# Binding a Helical Face of an Antibiotic Biosynthesis Monooxygenase

The target is an antibiotic biosynthesis monooxygenase from a Solirubrobacterales bacterium.

Target sequence: MAGGGVVHIPWYATLFRGERFEEAIQEIAPIALRYGATEYQVYRARDDQYKFLQMAQFDDKLDFERYWLGEEFVSWRSEYSSWYQVPVIYGFTDLITRGGLGREEHRSDGDQRAAVS

Starting binder, an antibody Fv: VH: DVQLQESGPSLVKPSQTLSLTCSVTGDSISGKEWSWIRKFPGNRLEYMGYVDSKGETYYNPSLKSRISITRDTSKNQYYLDLNSVTTEDTATYYCANGTLRYWGQGTLVTVSA VL: DIVLTQSPATLSVTPGNSVSLSCRASQSVDKLLHWYQQKSHESPRLLIKAASLRNSGIPSRFSGSGSGTDFTLSINSVETEDFGMYFCQQSLQYPFTFGGGTKLEIK

Every structure and every change in binding described here comes from a prediction model, not from a laboratory measurement. Residues are numbered sequentially along each chain, not by an antibody scheme; the prefixes H: and L: mark the binder's heavy and light chains, and residues without a prefix belong to the target.

## CDR-H1 and CDR-L1 on the target's helices

The first variant is H:Glu33Ser + L:Leu32Val. In the starting design, the baseline here, H:Glu33 sits in CDR-H1, where its backbone hydrogen-bonds to Glu71 while its acidic side chain lies close to that same acid. L:Leu32, in CDR-L1, rests against Pro30 and Ile31. The H:Glu33Ser + L:Leu32Val mutation is predicted to boost affinity for the target. H:Ser33 keeps the backbone hydrogen bond and adds one from its side chain, and L:Val32 covers the same two target residues as before. Removing a negative charge from beside Glu71 probably helps, though the two edits are not separated. Both are carried forward into the new baseline.

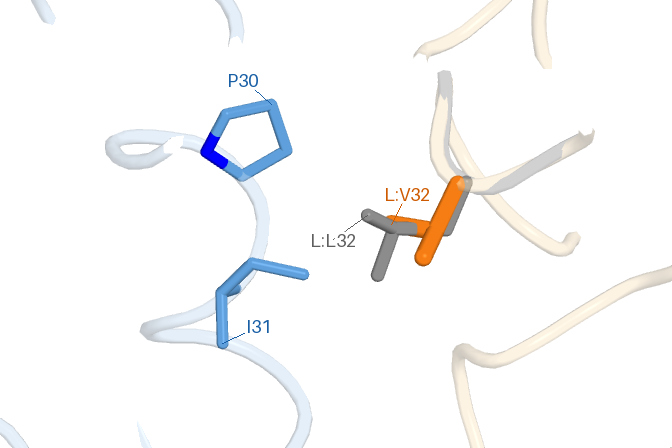
Close-up of L:Leu32Val near the target's Pro30 and Ile31, with the old side chain in gray, the new one in orange and the target's residues in blue. Only one of the repeated predictions is pictured each time, with dashes for its possible hydrogen bonds; some don't hold up in repeat predictions, and the text doesn't count them.

## CDR-H3 and its light-chain neighbors

The next variant is H:Thr99Ser + L:Asp30Leu + L:Leu92Thr. H:Thr99, in CDR-H3, only grazes Glu72. L:Asp30, in CDR-L1, lies against Leu33 and Tyr40 and hydrogen-bonds to Tyr40, while L:Leu92, in CDR-L3, covers Leu33. When introduced into this binder, these edits are predicted to impair binding to the target by a large margin. The model cannot place the altered complex reliably, so no new contacts can be read from it. One likely factor is polarity: L:Leu30 cannot hydrogen-bond through its side chain, and L:Thr92 is more polar than the Leu that met Leu33. The baseline stays as it was.

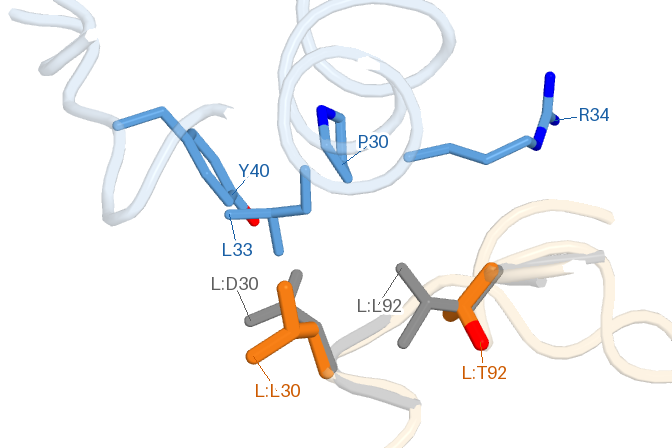
Close-up of L:Asp30Leu and L:Leu92Thr, the variant laid onto the baseline's pose, with the target's Pro30, Leu33, Arg34 and Tyr40.

H:Arg101Tyr + L:Leu92Val + L:Phe96Tyr comes next. In the baseline, H:Arg101 of CDR-H3 forms a salt bridge with Glu79, L:Leu92 covers Leu33, and L:Phe96 of CDR-L3 brushes Arg34. Regarding the target, this variant is predicted to be a far worse binder than the baseline. Again the model gives no dependable arrangement for the changed residues. Tyr lacks the positive charge that let H:Arg101 pair with Glu79, which may contribute, but the other two edits could matter as much. None is kept.

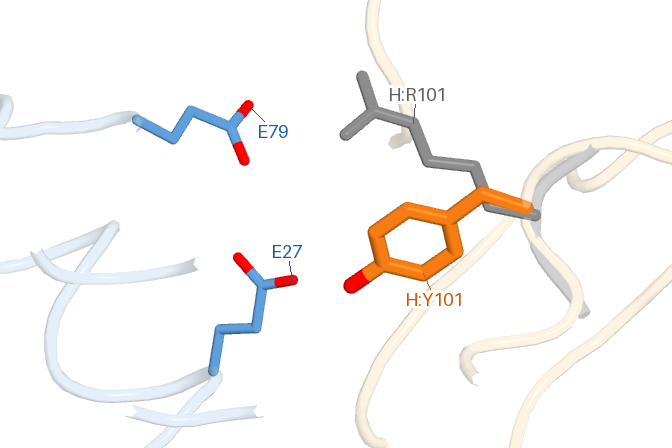
Close-up of H:Arg101Tyr, the variant laid onto the baseline's pose, with the target's Glu27 and Glu79.

In H:Thr99Pro + L:Val32Leu, the heavy-chain edit replaces the residue that grazes Glu72, and the light-chain edit replaces the Val that rests against Pro30 and Ile31. Where both are made, this binder's affinity is predicted to slip badly. The binder now docks differently: H:Pro99 meets Leu15 and Tyr50, and L:Leu32 lies against Arg17, all away from the original contacts. Pro restricts the backbone, so it may disturb CDR-H3, but the contacts do not show which edit moves the binder. The baseline is unchanged.

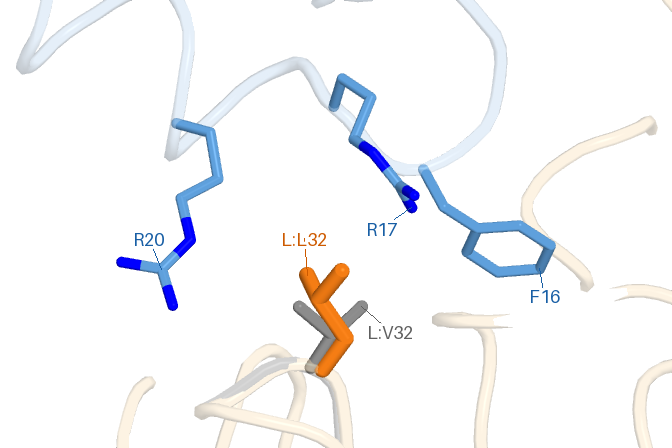
Close-up of L:Val32Leu, the old binder laid onto the new pose, with the target's Phe16, Arg17 and Arg20.

## CDR-L2 and the loops around it

H:Gly31Tyr + L:Asp30Glu + L:Leu53Trp touches three loops. H:Gly31, in CDR-H1, has only a slight contact with Glu71. L:Asp30 makes its familiar contacts with Leu33 and Tyr40, including the hydrogen bond to Tyr40. L:Leu53, in CDR-L2, presses against Gln26 and Glu27 on a target helix. On the model's evidence, I'd call this combination a clear loser for binding the target. No new position can be trusted for the edited residues. All three replacements are larger than the originals, even the conservative Asp-to-Glu exchange, so crowding is a reasonable suspicion. All three are dropped.

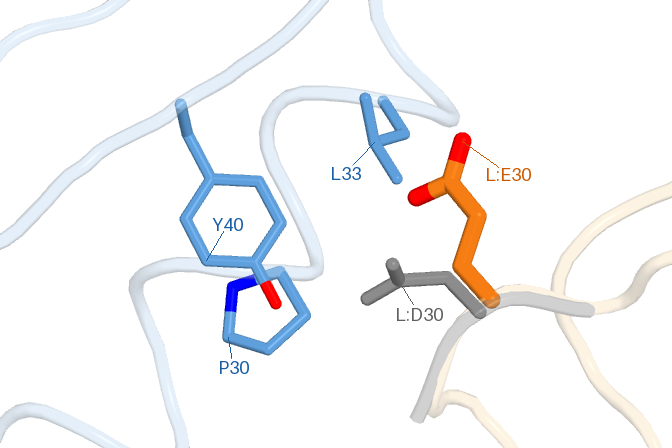
Close-up of L:Asp30Glu, the variant laid onto the baseline's pose, with the target's Pro30, Leu33 and Tyr40.

The variant L:Leu53Arg + L:Tyr94Glu pairs CDR-L2 with CDR-L3. L:Leu53 starts against Gln26 and Glu27, and L:Tyr94 lies against Arg34. Upon these edits, the complex with the target is predicted to form much less readily. The pose shifts. L:Arg53 lies against Glu23 and Glu27, L:Lys49 gains a salt bridge with Glu79, and L:Ala50 touches Glu27, but L:Glu94 has no lasting contact with the target. Arg near two acids and Glu near Arg34 both look sensible by charge alone, so the contacts do not explain the size of this loss. The baseline remains in place.

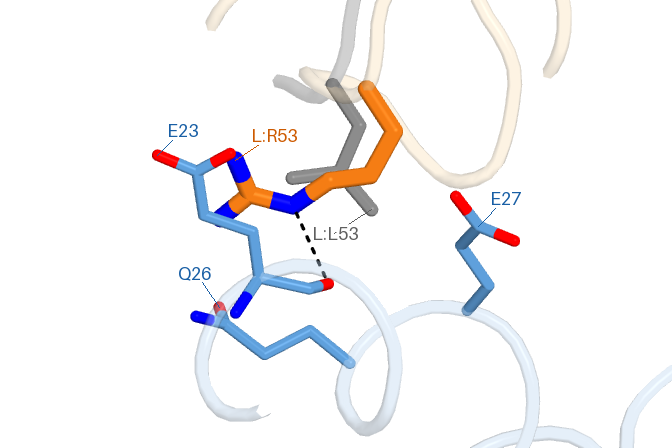
Close-up of L:Leu53Arg with the target's Glu23, Gln26 and Glu27.

H:Ser33Tyr + H:Arg101Tyr + L:Leu53Tyr places Tyr at three sites. H:Ser33 hydrogen-bonds to Glu71 through both backbone and side chain, H:Arg101 pairs with Glu79, and L:Leu53 covers Gln26 and Glu27. This triple mutation is predicted to compromise affinity for the target severely. The model finds no reliable placement for the new side chains. Tyr is much bulkier than Ser at H:33 and carries no positive charge at H:101, so either change could disturb the fit. The baseline keeps its original residues.

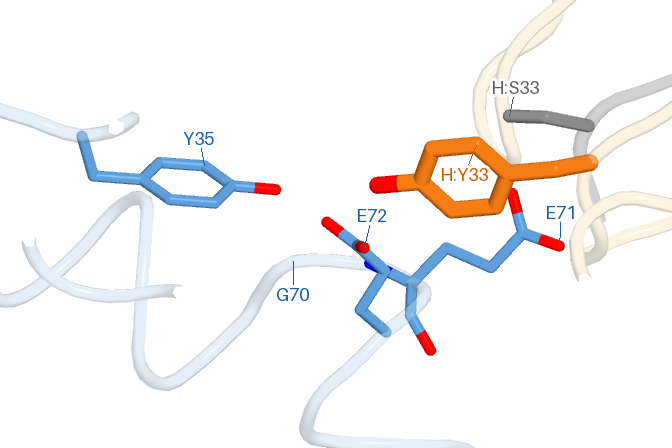
Close-up of H:Ser33Tyr, the variant laid onto the baseline's pose, with the target's Tyr35, Gly70, Glu71 and Glu72.

## CDR-H1 beside Glu71, CDR-L1 beside Tyr40

H:Lys32Glu + L:Asp30Ser alters charge on both chains. H:Lys32, in CDR-H1, lies against Glu71, and L:Asp30 contacts Leu33 and Tyr40, with a hydrogen bond to the latter. When introduced into this binder, the two edits are predicted to impair binding to the target greatly. The resulting complex is too uncertain to yield contacts. Reversing the charge at H:32 sets an acid near Glu71, where repulsion is likely, although L:Asp30Ser may share in the loss. Neither edit is adopted.

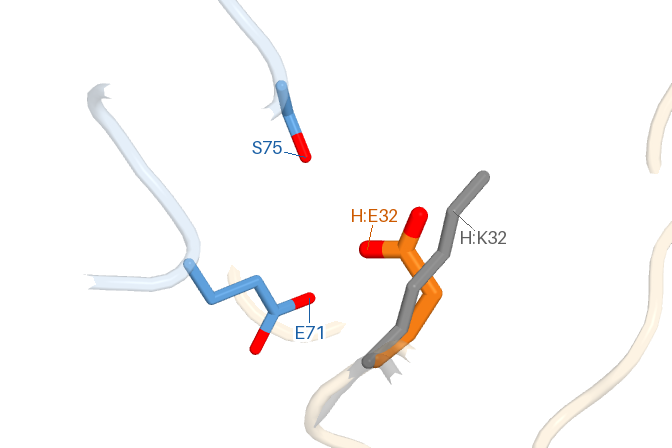
Close-up of H:Lys32Glu, the variant laid onto the baseline's pose, with the target's Glu71 and Ser75.

H:Ser33Lys + H:Thr99Tyr + L:Asp30Tyr follows. H:Ser33 bonds to Glu71 through backbone and side chain, H:Thr99 skims Glu72, and L:Asp30 touches Leu33 and Tyr40 while hydrogen-bonding to Tyr40. Regarding the target, this variant is predicted to be a better binder than the baseline. H:Lys33 retains only the backbone hydrogen bond, but H:Tyr99 now covers Glu71 and Glu72. L:Tyr30 gives up the hydrogen bond and lies against Pro30, Leu33 and Tyr40. Nearby, L:Lys31 reaches Gln26, L:Lys49 pairs with Glu79 and L:Ala50 meets Glu27, while L:Leu53 leaves Gln26. The larger aromatic surface at H:99 plausibly helps, but the edits arrive together. All three enter the new baseline.

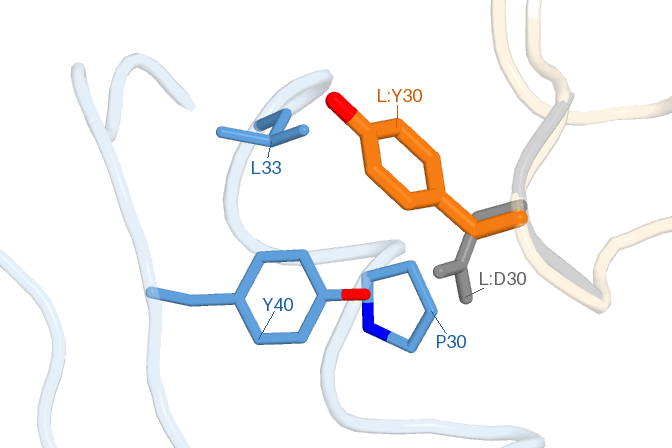
Close-up of L:Asp30Tyr, the old binder laid onto the new pose, with the target's Pro30, Leu33 and Tyr40.

## CDR-L3 at Arg34, with CDR-H1 and CDR-L1

The next variant is H:Lys33Ser + L:Val32Leu + L:Ser91Asp. H:Lys33 hydrogen-bonds to Glu71 through its backbone, L:Val32 rests against Pro30 and Ile31, and L:Ser91, in CDR-L3, hydrogen-bonds to Arg34 through its backbone. Where these edits are made, this binder's affinity is predicted to slip. H:Ser33 regains its side-chain bond to Glu71, L:Leu32 keeps Val's contacts, and L:Asp91 adds a salt bridge with Arg34. However, L:Asp91 also lies close to the like-charged Glu72, which may offset that gain. L:Leu92 picks up Leu33, while L:Tyr30 loses Pro30, L:Lys31 loses Gln26 and L:Ser52 loses a hydrogen bond to Glu23. The baseline holds.

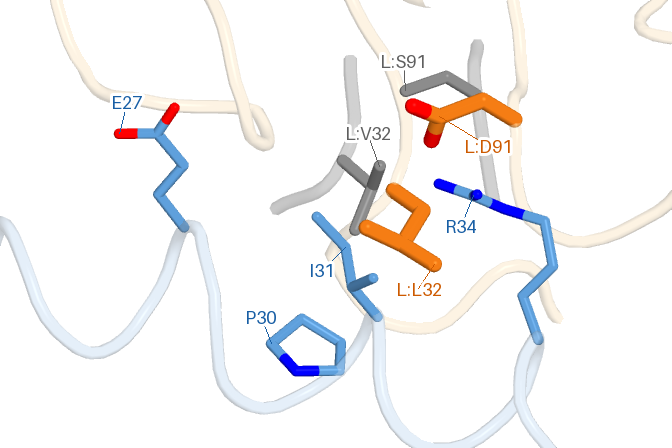
Close-up of L:Val32Leu and L:Ser91Asp with the target's Glu27, Pro30, Ile31 and Arg34.

H:Lys33Ser + L:Tyr30Asp + L:Val32Leu leaves L:Ser91 alone. H:Lys33 again provides its backbone bond to Glu71, L:Tyr30 covers Pro30, Leu33 and Tyr40, and L:Val32 meets Pro30 and Ile31. Judging by the prediction, I'd call this set a heavy loser for binding the target. The model offers no trustworthy geometry for the three residues. Each of them has featured in an earlier baseline, so the trouble seems to lie in the combination, and the contacts do not reveal why. Nothing is carried forward.

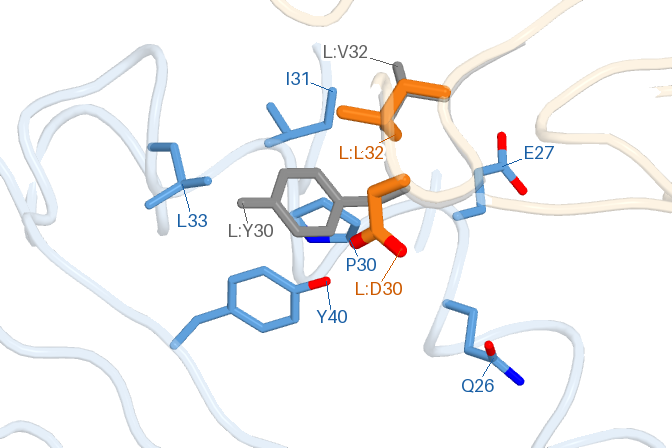
Close-up of L:Tyr30Asp and L:Val32Leu, the variant laid onto the baseline's pose, with the target's Gln26, Glu27, Pro30, Ile31, Leu33 and Tyr40.

L:Tyr30Asp + L:Val32Leu + L:Ser91Asp keeps H:Lys33. The residues replaced are L:Tyr30 over Pro30, Leu33 and Tyr40, L:Val32 against Pro30 and Ile31, and L:Ser91 with its backbone bond to Arg34. Upon these edits, the complex with the target is predicted to form more readily. L:Asp30 restores the hydrogen bond to Tyr40 and still touches Leu33, L:Leu32 preserves Val's contacts, and L:Asp91 adds a salt bridge with Arg34. H:Tyr99 now reaches Arg34 as well, L:Lys31 moves from Gln26 to Pro30, and L:Leu53 recovers Gln26. L:Lys49 loses Glu79 and L:Ala50 loses Glu27. The opposite charges of L:Asp91 and Arg34 are a likely benefit, this time without a close clash with Glu72. These edits define the new baseline.

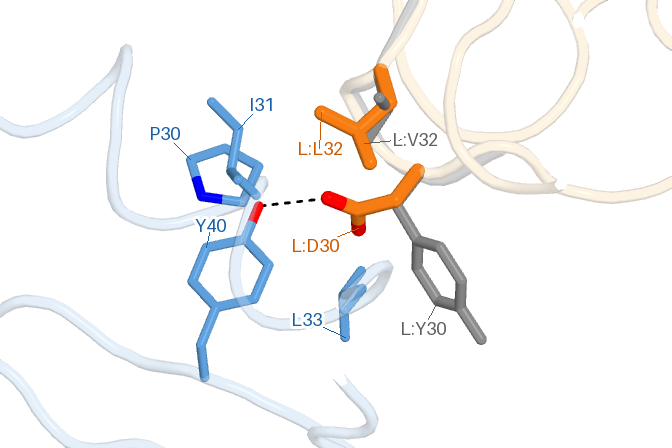
Close-up of L:Tyr30Asp and L:Val32Leu, the old binder laid onto the new pose, with the target's Pro30, Ile31, Leu33 and Tyr40.

## CDR-H3 between Arg34 and the Glu71–Glu72 pair

H:Tyr99Asn + L:Tyr94Val removes two aromatic rings. H:Tyr99 lies against Arg34, Glu71 and Glu72, whereas L:Tyr94 makes only marginal contact with Arg34. The double mutation is predicted to compromise affinity for the target. The pose shifts, and neither H:Asn99 nor L:Val94 holds a lasting contact. Asn is smaller and lacks the ring, a probable reason for the lost coverage at H:99. The baseline is retained.

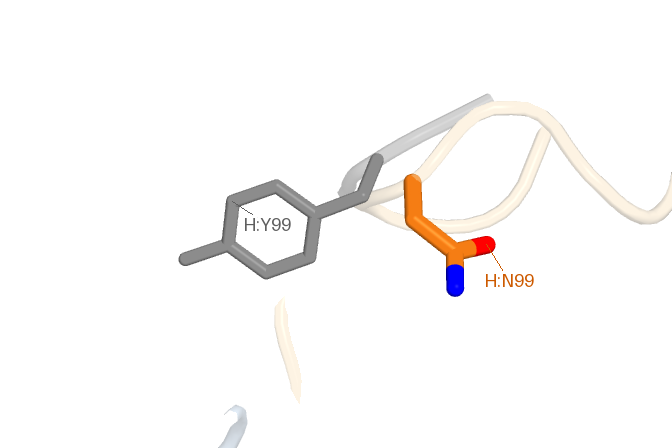
Close-up of H:Tyr99Asn, the old binder laid onto the new pose, with no target residue close enough to be drawn.

In H:Tyr99Met + L:Lys49Arg + L:Leu92Ile, H:Tyr99 starts with the same three neighbors. L:Lys49, a framework residue, touches Glu27 and forms a salt bridge with it, and L:Leu92 covers Leu33. When introduced into this binder, the edits are predicted to impair binding to the target. L:Arg49 and L:Ile92 reproduce the old contacts, but H:Met99 keeps only Glu72. H:Arg101 gains salt bridges with Glu27 and Glu79, while H:Lys33 comes close to the like-charged Arg34. The reduced coverage by H:Met99 is the likeliest cause, though not an isolated one. No edit is kept.

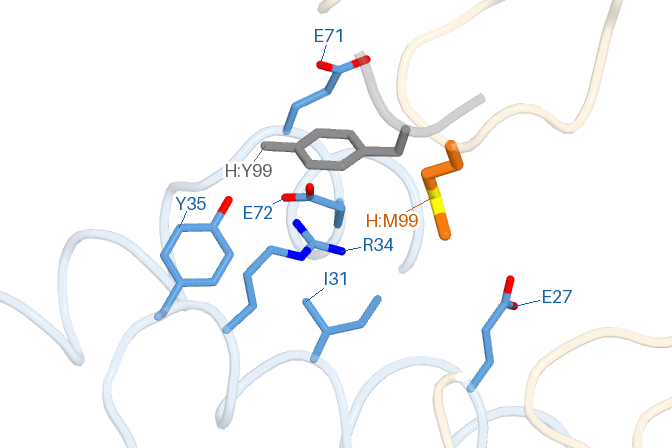
Close-up of H:Tyr99Met with the target's Glu27, Ile31, Arg34, Tyr35, Glu71 and Glu72.

H:Tyr99Trp + L:Asp30Thr + L:Asp91Lys combines a larger ring with the loss of two acids. H:Tyr99 touches Arg34, Glu71 and Glu72; L:Asp30 meets Leu33 and Tyr40 and hydrogen-bonds to Tyr40; L:Asp91 binds Arg34 through a backbone hydrogen bond and a salt bridge. Regarding the target, this variant is predicted to be a far worse binder than the baseline. The pose shifts, H:Trp99 keeps only Glu72, and L:Thr30 merely skims Pro30 and Tyr40. L:Lys91 retains the backbone bond, but its positive charge now faces Arg34, a likely source of repulsion. L:Lys49 loses Glu27, and a regained salt bridge between H:Arg101 and Glu79 does not compensate. The baseline stands.

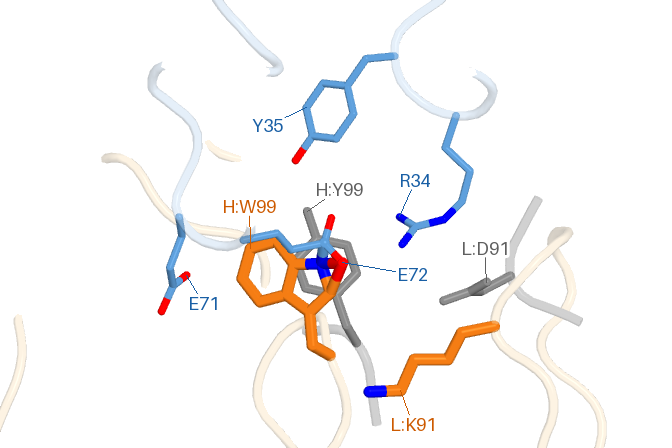
Close-up of H:Tyr99Trp and L:Asp91Lys with the target's Arg34, Tyr35, Glu71 and Glu72.

H:Tyr99Ser + L:Leu92Lys replaces the ring over Arg34, Glu71 and Glu72, together with the Leu that covers Leu33. Where both are made, this binder's affinity is predicted to slip sharply. No arrangement of the new residues is reliable enough to describe. Ser is too small to replace the ring's coverage, and Lys brings charge to a greasy contact, so either may contribute. Both are set aside.

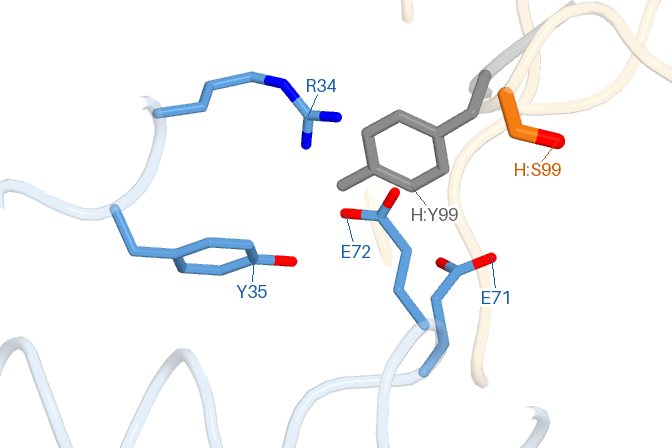
Close-up of H:Tyr99Ser, the variant laid onto the baseline's pose, with the target's Arg34, Tyr35, Glu71 and Glu72.

H:Tyr99Asp + L:Phe96Tyr alters the same heavy-chain site and L:Phe96, which lies against Arg34. By the model's reckoning, I'd call it a decided loser for binding the target. H:Asp99 finds no lasting contact, and L:Tyr96 only skims Arg34. An acid at H:99 is poorly suited to the neighborhood of Glu71 and Glu72, which probably matters, although the light-chain edit also weakens a contact. The baseline is unaltered.

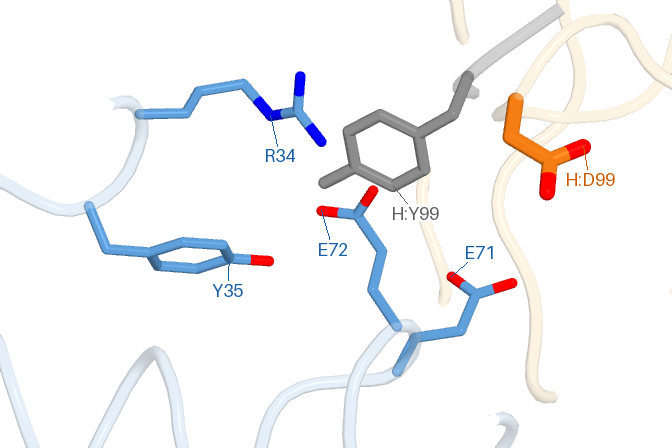
Close-up of H:Tyr99Asp with the target's Arg34, Tyr35, Glu71 and Glu72.

## The complete interface

The overall best is the variant that introduced L:Asp30, L:Leu32 and L:Asp91 while keeping H:Lys33 and H:Tyr99. It is predicted to bind far better than the starting design. Since L:30 and L:32 have returned to their original residues, its net changes are H:Glu33Lys, H:Thr99Tyr and L:Ser91Asp.

Final binder: VH: DVQLQESGPSLVKPSQTLSLTCSVTGDSISGKKWSWIRKFPGNRLEYMGYVDSKGETYYNPSLKSRISITRDTSKNQYYLDLNSVTTEDTATYYCANGYLRYWGQGTLVTVSA VL: DIVLTQSPATLSVTPGNSVSLSCRASQSVDKLLHWYQQKSHESPRLLIKAASLRNSGIPSRFSGSGSGTDFTLSINSVETEDFGMYFCQQDLQYPFTFGGGTKLEIK

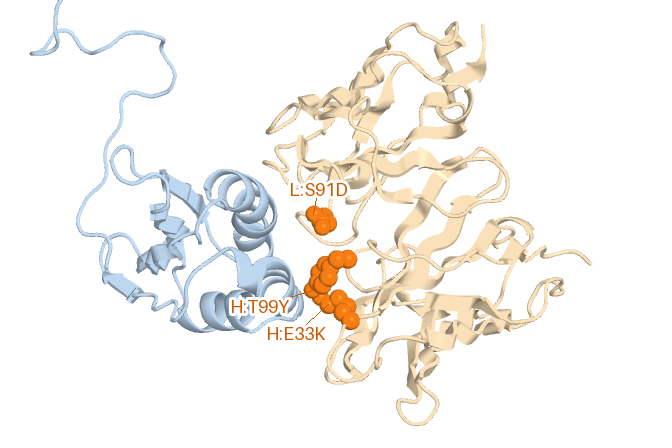
The whole final complex, with the target in pale blue, the binder in pale orange and the side chains that differ from the start shown as orange spheres.

## What this target wants from a binder

The predictions favor matching charge to the target's local charge. Near Glu71, they favor Lys at H:32 and H:33 and give no support to Glu at either site. Ser at H:33 is workable in an earlier baseline, but both later returns to it accompany losses. Beside Arg34, Asp at L:91 is favored if it stays clear of Glu72, and Lys is best avoided. At L:49, Lys pairs with Glu27; Arg makes the same contacts, so its merit remains unsettled.

At H:99, Tyr is favored for covering Arg34, Glu71 and Glu72. Asn, Met, Ser, Asp and even Trp all appear in weaker variants, so size or aromaticity alone does not seem to suffice, although each came with other edits.

The greasy contacts favor Leu at L:92 against Leu33, Leu at L:53 against Gln26 and Glu27, and Leu or Val at L:32 against Pro30 and Ile31. Phe at L:96 is the safer choice beside Arg34. At L:30, Asp serves Leu33 and Tyr40 best, Tyr is workable, and Leu, Glu, Ser and Thr occur only in losing combinations.

H:Arg101 deserves more caution: Tyr there accompanies large losses, yet salt bridges from this Arg do not rescue weaker variants, and the final interface does not rely on one. Above all, the predictions favor judging edits in context, because residues that work in one combination can fail in another.